Client: The target is the multiple antibiotic resistance protein MarA from Bacillota: MEWIERLNSAVEYMEDHLLEKIDYEKVAEIANFPAYHFQRMFFYMTNISVSEYIRRRKMSLAAVDLQDAGAKVIDIALKYGYDSPTAFNRAFQSIHGIAHHL

The starting antibody Fv, numbered sequentially along each chain, is: VH: EVQLQQSGGELAKPGASVKMSCKSSGYEFLLIQDHWAKQAAGAGLEWIGYIFLHFALIAYNAAFKGKATLAADKSSSTAYMAAAALTSEDSAVYYCARKDLASRMYWGQGTTLTVSS VL: DVLMTQAPLTLPVSLGDQASISCRSSQALYYFNLPIGLEWYLQKPGQSPALLIYKLSNRASGVPDRFSGSGSGTDFTLKISRVEAEDLGVYYCFQTLFDERTFGGGTKLEIK

Computed backbone of the complex, before any changes:
Amino acid sequence: MEWIERLNSAVEYMEDHLLEKIDYEKVAEIANFPAYHFQRMFFYMTNISVSEYIRRRKMSLAAVDLQDAGAKVIDIALKYGYDSPTAFNRAFQSIHGIAHHL
Amino acid sequence: EVQLQQSGGELAKPGASVKMSCKSSGYEFLLIQDHWAKQAAGAGLEWIGYIFLHFALIAYNAAFKGKATLAADKSSSTAYMAAAALTSEDSAVYYCARKDLASRMYWGQGTTLTVSS
Amino acid sequence: DVLMTQAPLTLPVSLGDQASISCRSSQALYYFNLPIGLEWYLQKPGQSPALLIYKLSNRASGVPDRFSGSGSGTDFTLKISRVEAEDLGVYYCFQTLFDERTFGGGTKLEIK
Repeated sequence: MEWIERLNSAVEYMEDHLLEKIDYEKVAEIANFPAYHFQRMFFYMTNISVSEYIRRRKMSLAAVDLQDAGAKVIDIALKYGYDSPTAFNRAFQSIHGIAHHL
Repeated sequence: EVQLQQSGGELAKPGASVKMSCKSSGYEFLLIQDHWAKQAAGAGLEWIGYIFLHFALIAYNAAFKGKATLAADKSSSTAYMAAAALTSEDSAVYYCARKDLASRMYWGQGTTLTVSS
Repeated sequence: DVLMTQAPLTLPVSLGDQASISCRSSQALYYFNLPIGLEWYLQKPGQSPALLIYKLSNRASGVPDRFSGSGSGTDFTLKISRVEAEDLGVYYCFQTLFDERTFGGGTKLEIK
């Protein structure tokens, strides 16, 4: 179905731009929806918001990065758009339930 | 209509680990979610967690963190749930469920786990 | 984290009665004026759970119109206008709004 392909393209755009400030209007344009309708439809299908999806995906990628032997929390925090290791640790712990250290 | 085929029943000893599977027909949507639930004999349903099949995004019930591990293999359309350090408290039927595009949940037939005492 | 409390735990009825099952959440279930993430399931003896109602009030495919879901905020109700023998079993509410999904404790619908 063409509308599924458009939705998948919007998801891939989000996945490709997780390290940047995602333009939600651009995401909705790729999906061929007005921005408000895209937010509602995304939640209707997934039961999580677009912003929560992005936040959770960032923390999943960060968990992988932290497994690298040379990983520093401050570098990873900056990579994923956090102002400090403290802010990053809070977000990471809220999603994973444990400290970000491995 | 989505059909979910869960792996067969398991008999395990205390302290062992188990891995269950849930296979579905193919799909095109990248945001497919697979959910898991537990039901001990005579008890209600407990939600365990979900996983997005295509992307590593997992959520757990806090009570199951450290007990259950969810994984997926998108190439075979299969979700997995593993449980470790088994006790008799882990004996239950375990269900998988999948959301369709209309956000309706379809349930597998269940996998019975029996942990001997 | 969201506690879902069902009442009654057991609901004895006669065939043809109207039945009403209550579900209360510890937090309001709202999102952008959308149908809230509340579902109702029926589990018949020896079977998997089966979806009855999704997004508060939408009947799943094949569910008779004698089933209706309603509610708002923290208070939700499943009604069965005329109970039939096939309606017997355990009913669960299930919230899907918050990341950690939660089931209600169940309500057993049984014959007096």

Consultant: All the structures and binding effects here come from computation, not measurement.

Client: Heavy Leu30 rests against target Asn8, Val11 and Glu12, and its backbone hydrogen-bonds to Asn8. What does heavy p.Leu30Lys do?

Consultant: Predicted binding is greatly reduced, and no reliable bound structure emerges. Lysine might seem a natural partner for Glu12, but placing a charge beside nonpolar Val11 may cost more than that attraction repays. The starting design remains the parent, the one each new variant is built on.

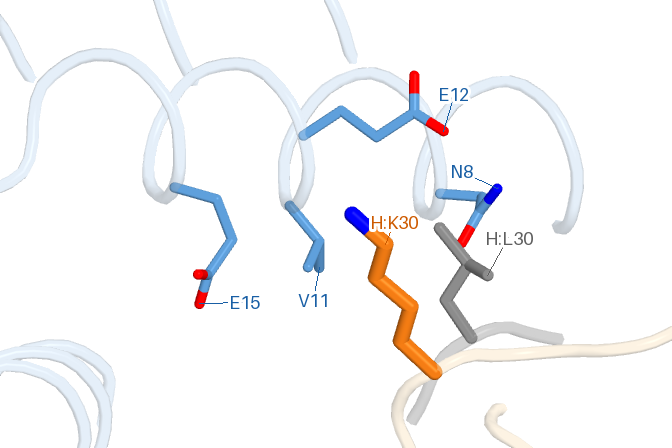
Heavy p.Leu30Lys is shown with the old side chain gray, the new one orange, and target Asn8, Val11, Glu12 and Glu15 blue. These views use one predicted model apiece and draw its polar contacts as dashes; only those that persist from model to model count as bonds in the text.

Client: Heavy Phe29 touches target Leu7 and Met45. How about heavy p.Phe29Tyr?

Consultant: That variant is a far poorer predicted binder and is dropped. Its placement on the target is uncertain. Tyrosine adds only a hydroxyl, so this greasy patch probably lacks either the room or a hydrogen-bonding partner for it.

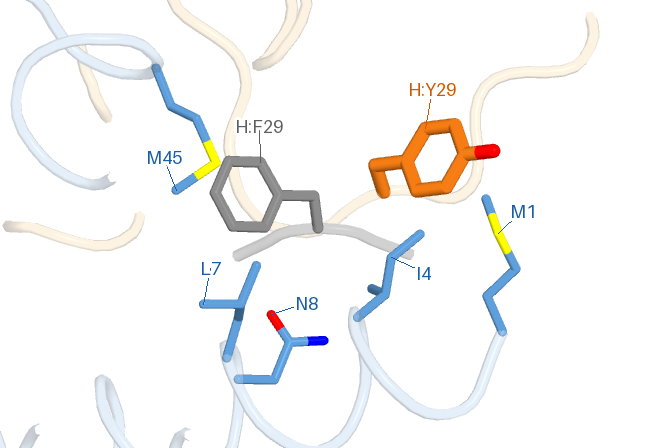
Heavy p.Phe29Tyr is overlaid on the parent's pose, near target Ile4, Leu7, Asn8 and Met45.

Client: And heavy p.Phe55Tyr, where the ring lies against target Val11, Glu15 and Arg57?

Consultant: Predicted binding is improved, making this the new parent. Tyrosine keeps the same neighbors, although light Thr96 loses a hydrogen bond to target Asn47. No new bond explains the gain, but a site flanked by charged residues plausibly welcomes a hydroxyl while the ring still covers Val11.

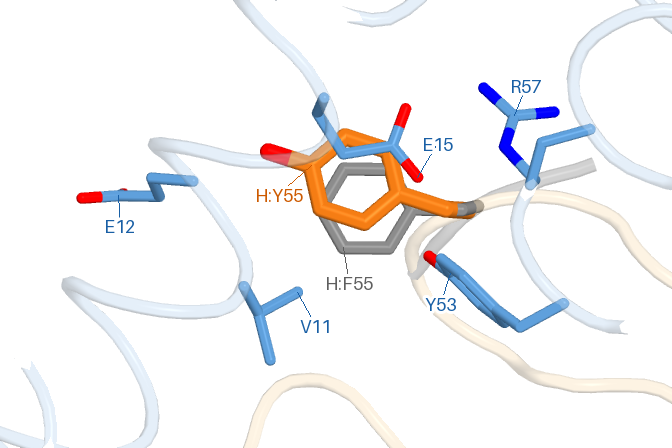
Heavy p.Phe55Tyr appears with target Val11, Glu12, Glu15, Tyr53 and Arg57.

Client: Heavy Leu101 contacts target Trp3, Ile4 and Met45. What comes of heavy p.Leu101Met?

Consultant: Predicted binding is essentially unchanged, so the parent stays. Methionine holds on to Trp3 and Ile4 but lets go of Met45. One hydrophobic side chain seems to serve about as well as the other.

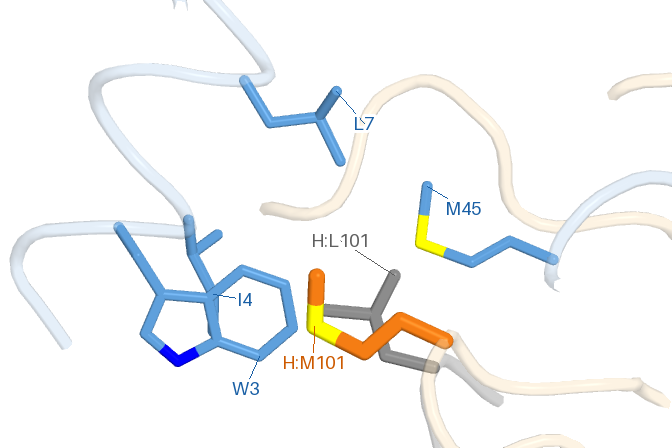
Heavy p.Leu101Met is drawn beside target Trp3, Ile4, Leu7 and Met45.

Client: Light Leu97 leans on target Phe43. What about light p.Leu97Asp?

Consultant: Predicted affinity is about the same, and the mutation is not kept. Aspartate only grazes Phe43, which suggests that the leucine's contact contributes little.

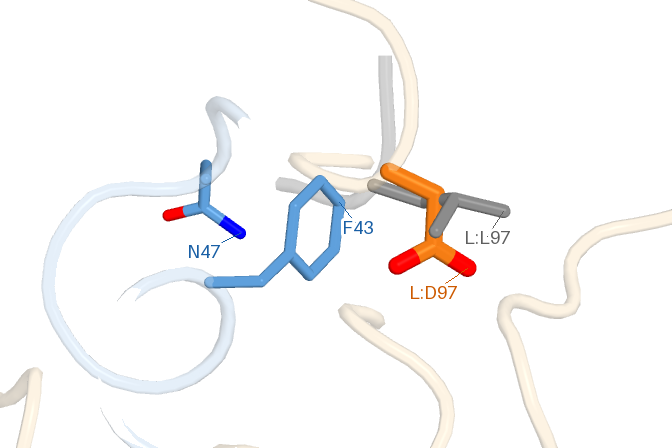
Light p.Leu97Asp is shown near target Phe43 and Asn47.

Client: Light Asp99 forms a salt bridge with target Arg56, while light Arg101 just brushes target Thr46 and Asn47. How does light p.Asp99Thr + p.Arg101Lys fare?

Consultant: Predicted affinity is lower, so the parent stands. Thr99 makes only faint contact with target Glu52 and Arg56, as does Lys101 with Asn47. Elsewhere, light Phe32 and Ile36 gain packing and light Pro35 loses it. The missing salt bridge is a likely cause, but the two mutations cannot be separated.

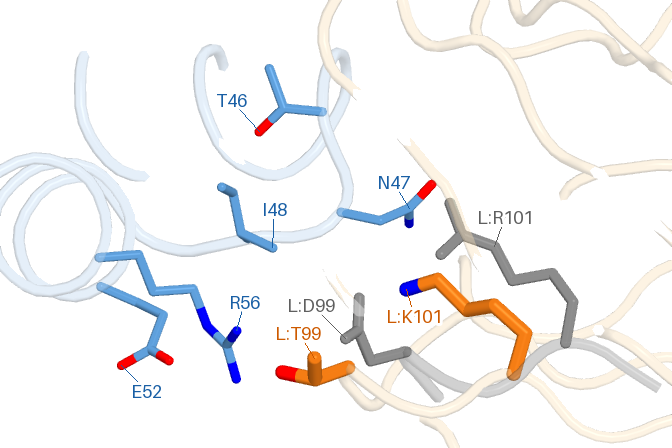
Light p.Asp99Thr + p.Arg101Lys appears with target Thr46, Asn47, Glu52 and Arg56.

Client: Heavy Tyr55 sits against target Val11, Glu15 and Arg57, and heavy Lys99 hydrogen-bonds to target Asn47. What happens with heavy p.Tyr55His + p.Lys99Gln?

Consultant: The pair is computed to be unfavorable and is set aside. His55 keeps Glu15 and Arg57 but loses Val11. It gains a backbone hydrogen bond to Arg57 as heavy Ala56 loses one. Gln99 switches to the backbone of target Met45. Uncovering Val11 or releasing Asn47 could each account for the decline.

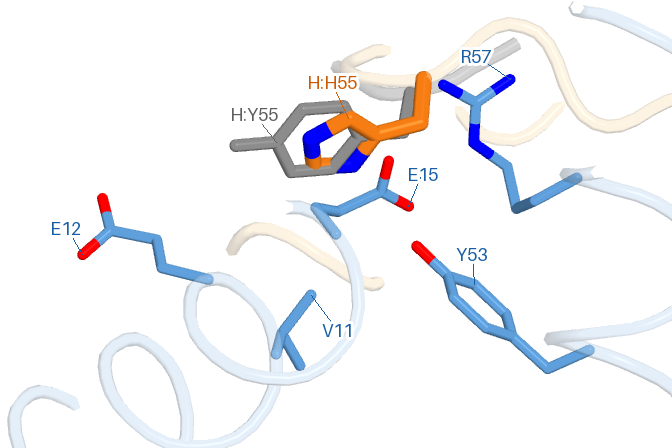
Heavy p.Tyr55His is drawn among target Val11, Glu15, Tyr53 and Arg57.

Client: Heavy Leu31 nestles among target Val11, Phe42, Thr46 and Tyr53, and light Lys55 lies against target Tyr44. What of heavy p.Leu31Lys + light p.Lys55Met?

Consultant: Predicted binding is sharply reduced, with no dependable model of the complex, and neither mutation is kept. Burying a lysine in that largely nonpolar pocket would probably be costly, though this pair cannot show which change is responsible.

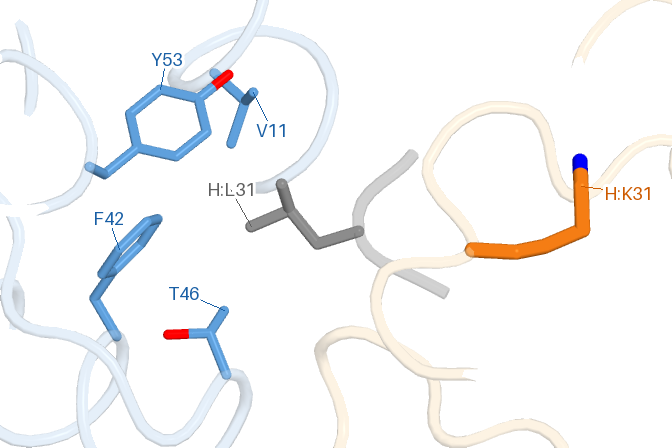
Heavy p.Leu31Lys is shown with target Val11, Phe42, Thr46 and Tyr53.

Client: Heavy Leu57 touches target Tyr53 and Arg56. Does heavy p.Leu57Met make a difference?

Consultant: It gives a poorer predicted binder, so leucine stays. Methionine keeps both contacts and also reaches target Arg57, but the backbone of heavy Ala56 loses its hydrogen bond to that arginine. The longer, more flexible chain may unsettle the loop, outweighing the extra contact.

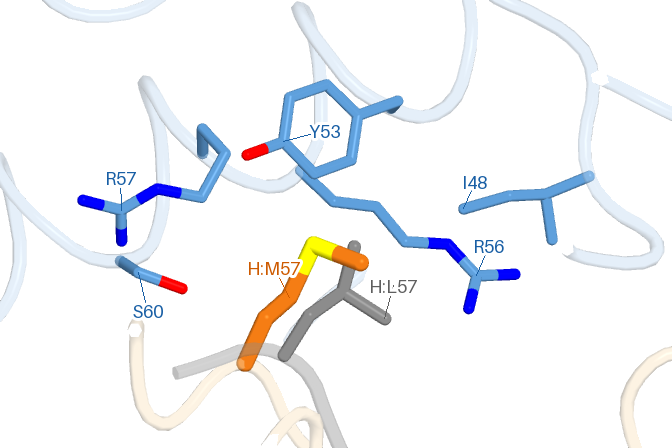
Heavy p.Leu57Met appears beside target Ile48, Tyr53, Arg56, Arg57 and Ser60.

Client: Take heavy p.Tyr55Glu + p.Leu57Phe, replacing the ring on target Val11, Glu15 and Arg57 and the leucine on target Tyr53 and Arg56. What is the result?

Consultant: Predicted affinity is much lower, and the parent is retained. The variant has no trustworthy bound arrangement to inspect. Glutamate would remove the ring and bring a negative charge near Glu15, while phenylalanine may be too bulky for the leucine's place. Either or both could matter.

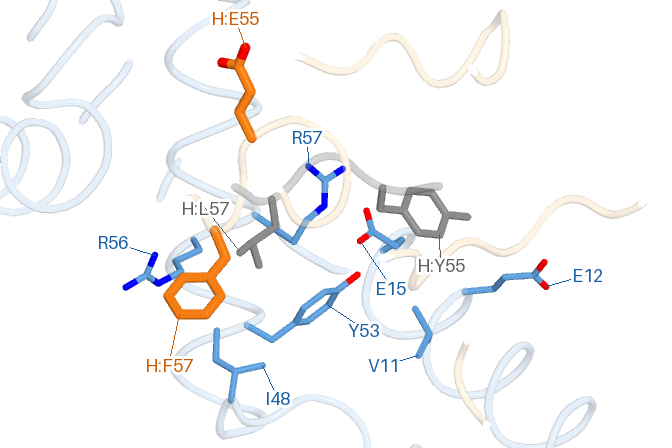
Heavy p.Tyr55Glu + p.Leu57Phe is drawn with target Val11, Glu15, Tyr53, Arg56 and Arg57.

Client: What about heavy p.Leu30Gln + light p.Arg101Ser? The leucine meets target Asn8, Val11 and Glu12, and the arginine skims target Thr46 and Asn47.

Consultant: Predicted binding is roughly unchanged, and the parent carries on. Gln30 keeps the backbone bond to Asn8, loses Val11 and adds a hydrogen bond to Glu12. Ser101 makes no lasting contact, and light Asp99 ends up near the like charge of target Glu52. Gains and losses may cancel. Heavy position 30 apparently accepts a neutral polar residue far more readily than lysine.

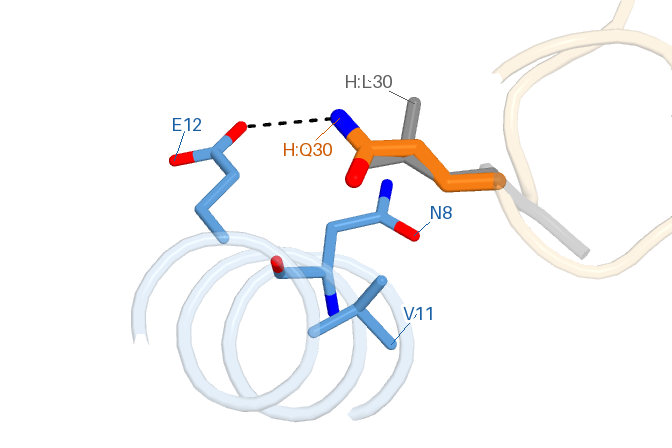
Heavy p.Leu30Gln is shown against target Asn8, Val11 and Glu12.

Client: Heavy Gln33 hydrogen-bonds to the backbone of target Thr46, and heavy Leu57 rests on target Tyr53 and Arg56. How does heavy p.Gln33Asn + p.Leu57Tyr turn out?

Consultant: It is computed to be strongly unfavorable and is discarded. It cannot be placed on the target with confidence. Asparagine may be too short to reach Thr46, and tyrosine may crowd the target helix. Both variants with an aromatic residue at heavy position 57 fare badly, but each carries a second mutation.

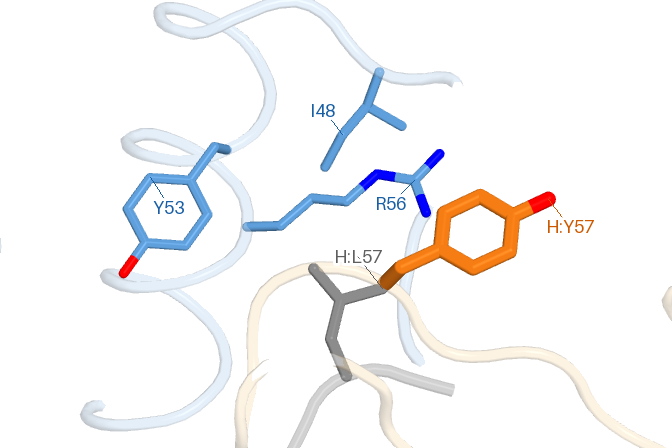
Heavy p.Leu57Tyr appears with target Ile48, Tyr53 and Arg56.

Client: And heavy p.Tyr55Ala alone, at the contact with target Val11, Glu15 and Arg57?

Consultant: This is a much poorer predicted binder, with no well-defined complex, so tyrosine stays. A methyl group presumably cannot span the two target helices that the ring bridges. That fits the losses in the variants carrying histidine or glutamate here, and points to a need for a large aromatic surface.

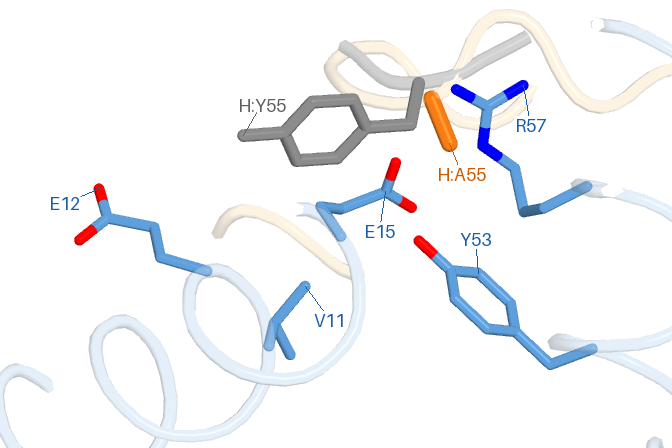
Heavy p.Tyr55Ala is drawn near target Val11, Glu15, Tyr53 and Arg57.

Client: What does light p.Lys55Met do by itself, where the lysine lies against target Tyr44?

Consultant: Predicted affinity is far lower, and the parent keeps its lysine. No convincing binding mode is found. Methionine could offer similar packing, so that contact does not explain the loss, and the charged amino group probably matters. This mutation could also account for the earlier result with heavy p.Leu31Lys, whose own effect remains unknown.

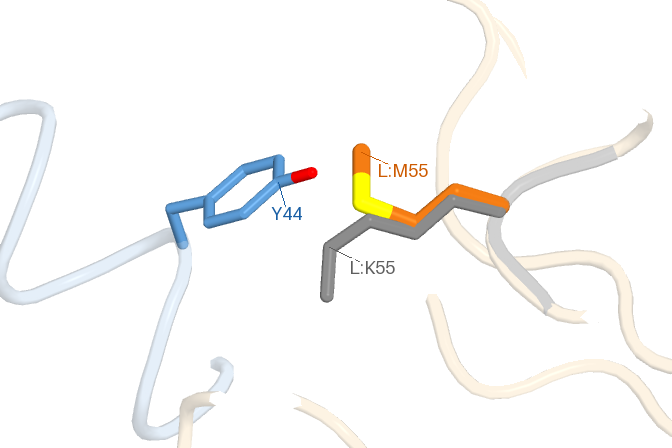
Light p.Lys55Met is overlaid on the parent's pose beside target Tyr44.

Client: Heavy Lys99 donates a hydrogen bond to target Asn47. How about heavy p.Lys99Arg?

Consultant: Predicted binding holds about level, and the mutation is not adopted. Arginine rests against Asn47 without that bond. Heavy Ala56 and Ile58 gain backbone hydrogen bonds to target Ser60 and Arg56, respectively, while light Tyr31 loses its packing with target Phe43 and light Thr96 its backbone bond to Asn47. The rearrangement looks like an even trade.

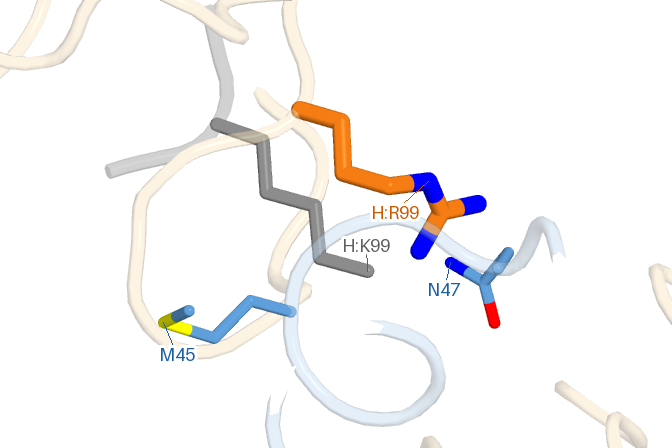
Heavy p.Lys99Arg is shown with target Met45 and Asn47.

Client: Heavy Leu101 touches target Trp3, Ile4 and Met45, and light Leu34 touches target Phe43. What follows from heavy p.Leu101Pro + light p.Leu34Glu?

Consultant: Predicted affinity is higher, and this variant becomes the parent. Glu34 trades Phe43 for a salt bridge with target Arg40. Pro101 sits against target Leu7 and Met45, while heavy Phe29 picks up Trp3 and Ile4, and heavy Glu28 also meets Ile4. Heavy Phe52 loses contact with target Thr46, and light Pro35 with target Tyr44. The new charge pair may help, as may a compact proline that stiffens its loop and lets neighbors close in, but neither mutation can be credited alone.

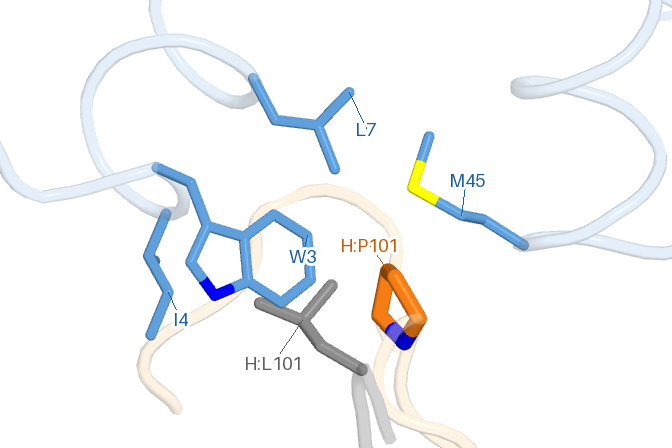
Heavy p.Leu101Pro appears among target Trp3, Ile4, Leu7 and Met45.

Client: Which design comes out best overall?

Consultant: The one carrying heavy p.Phe55Tyr + heavy p.Leu101Pro + light p.Leu34Glu. It is a far better predicted binder than the starting Fv, and its interface is modelled with confidence. Its sequence is: VH: EVQLQQSGGELAKPGASVKMSCKSSGYEFLLIQDHWAKQAAGAGLEWIGYIFLHYALIAYNAAFKGKATLAADKSSSTAYMAAAALTSEDSAVYYCARKDPASRMYWGQGTTLTVSS VL: DVLMTQAPLTLPVSLGDQASISCRSSQALYYFNEPIGLEWYLQKPGQSPALLIYKLSNRASGVPDRFSGSGSGTDFTLKISRVEAEDLGVYYCFQTLFDERTFGGGTKLEIK

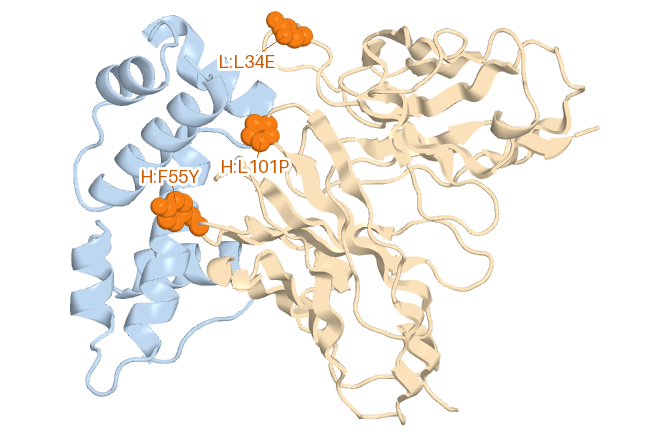
The whole final complex shows the target in pale blue and the binder in pale orange, with side chains that differ from the start as orange spheres.

Client: So what does this target want from a binder?

Consultant: The predictions favor closely fitted hydrophobic side chains on the heavy chain. That means phenylalanine rather than tyrosine at 29, against target Trp3, Ile4 and Leu7, and leucine at 57, against target Tyr53 and Arg56. Position 55 calls for a large ring, preferably tyrosine, between target Val11, Glu15 and Arg57. Heavy Leu31 fills a mostly nonpolar pocket, though its contribution is not isolated.

Around that core, they favor specific polar partners. The clearest is light Lys55, which in the final model both lies against target Tyr44 and hydrogen-bonds to its backbone. Paired mutations give more tentative support to heavy Gln33 at target Thr46, to light Asp99 and Glu34 facing target Arg56 and Arg40, and to proline at heavy 101. Light 97 and heavy 99 allow some latitude, accepting aspartate and arginine, respectively.

The predictions argue against lysine at heavy 30, a hydroxyl on heavy Phe29, a small residue at heavy 55, methionine at light 55, and methionine or possibly aromatic residues at heavy 57. Even a conservative swap needs judging by its surroundings, since the same added hydroxyl improves predicted binding at heavy 55 and greatly reduces it at heavy 29.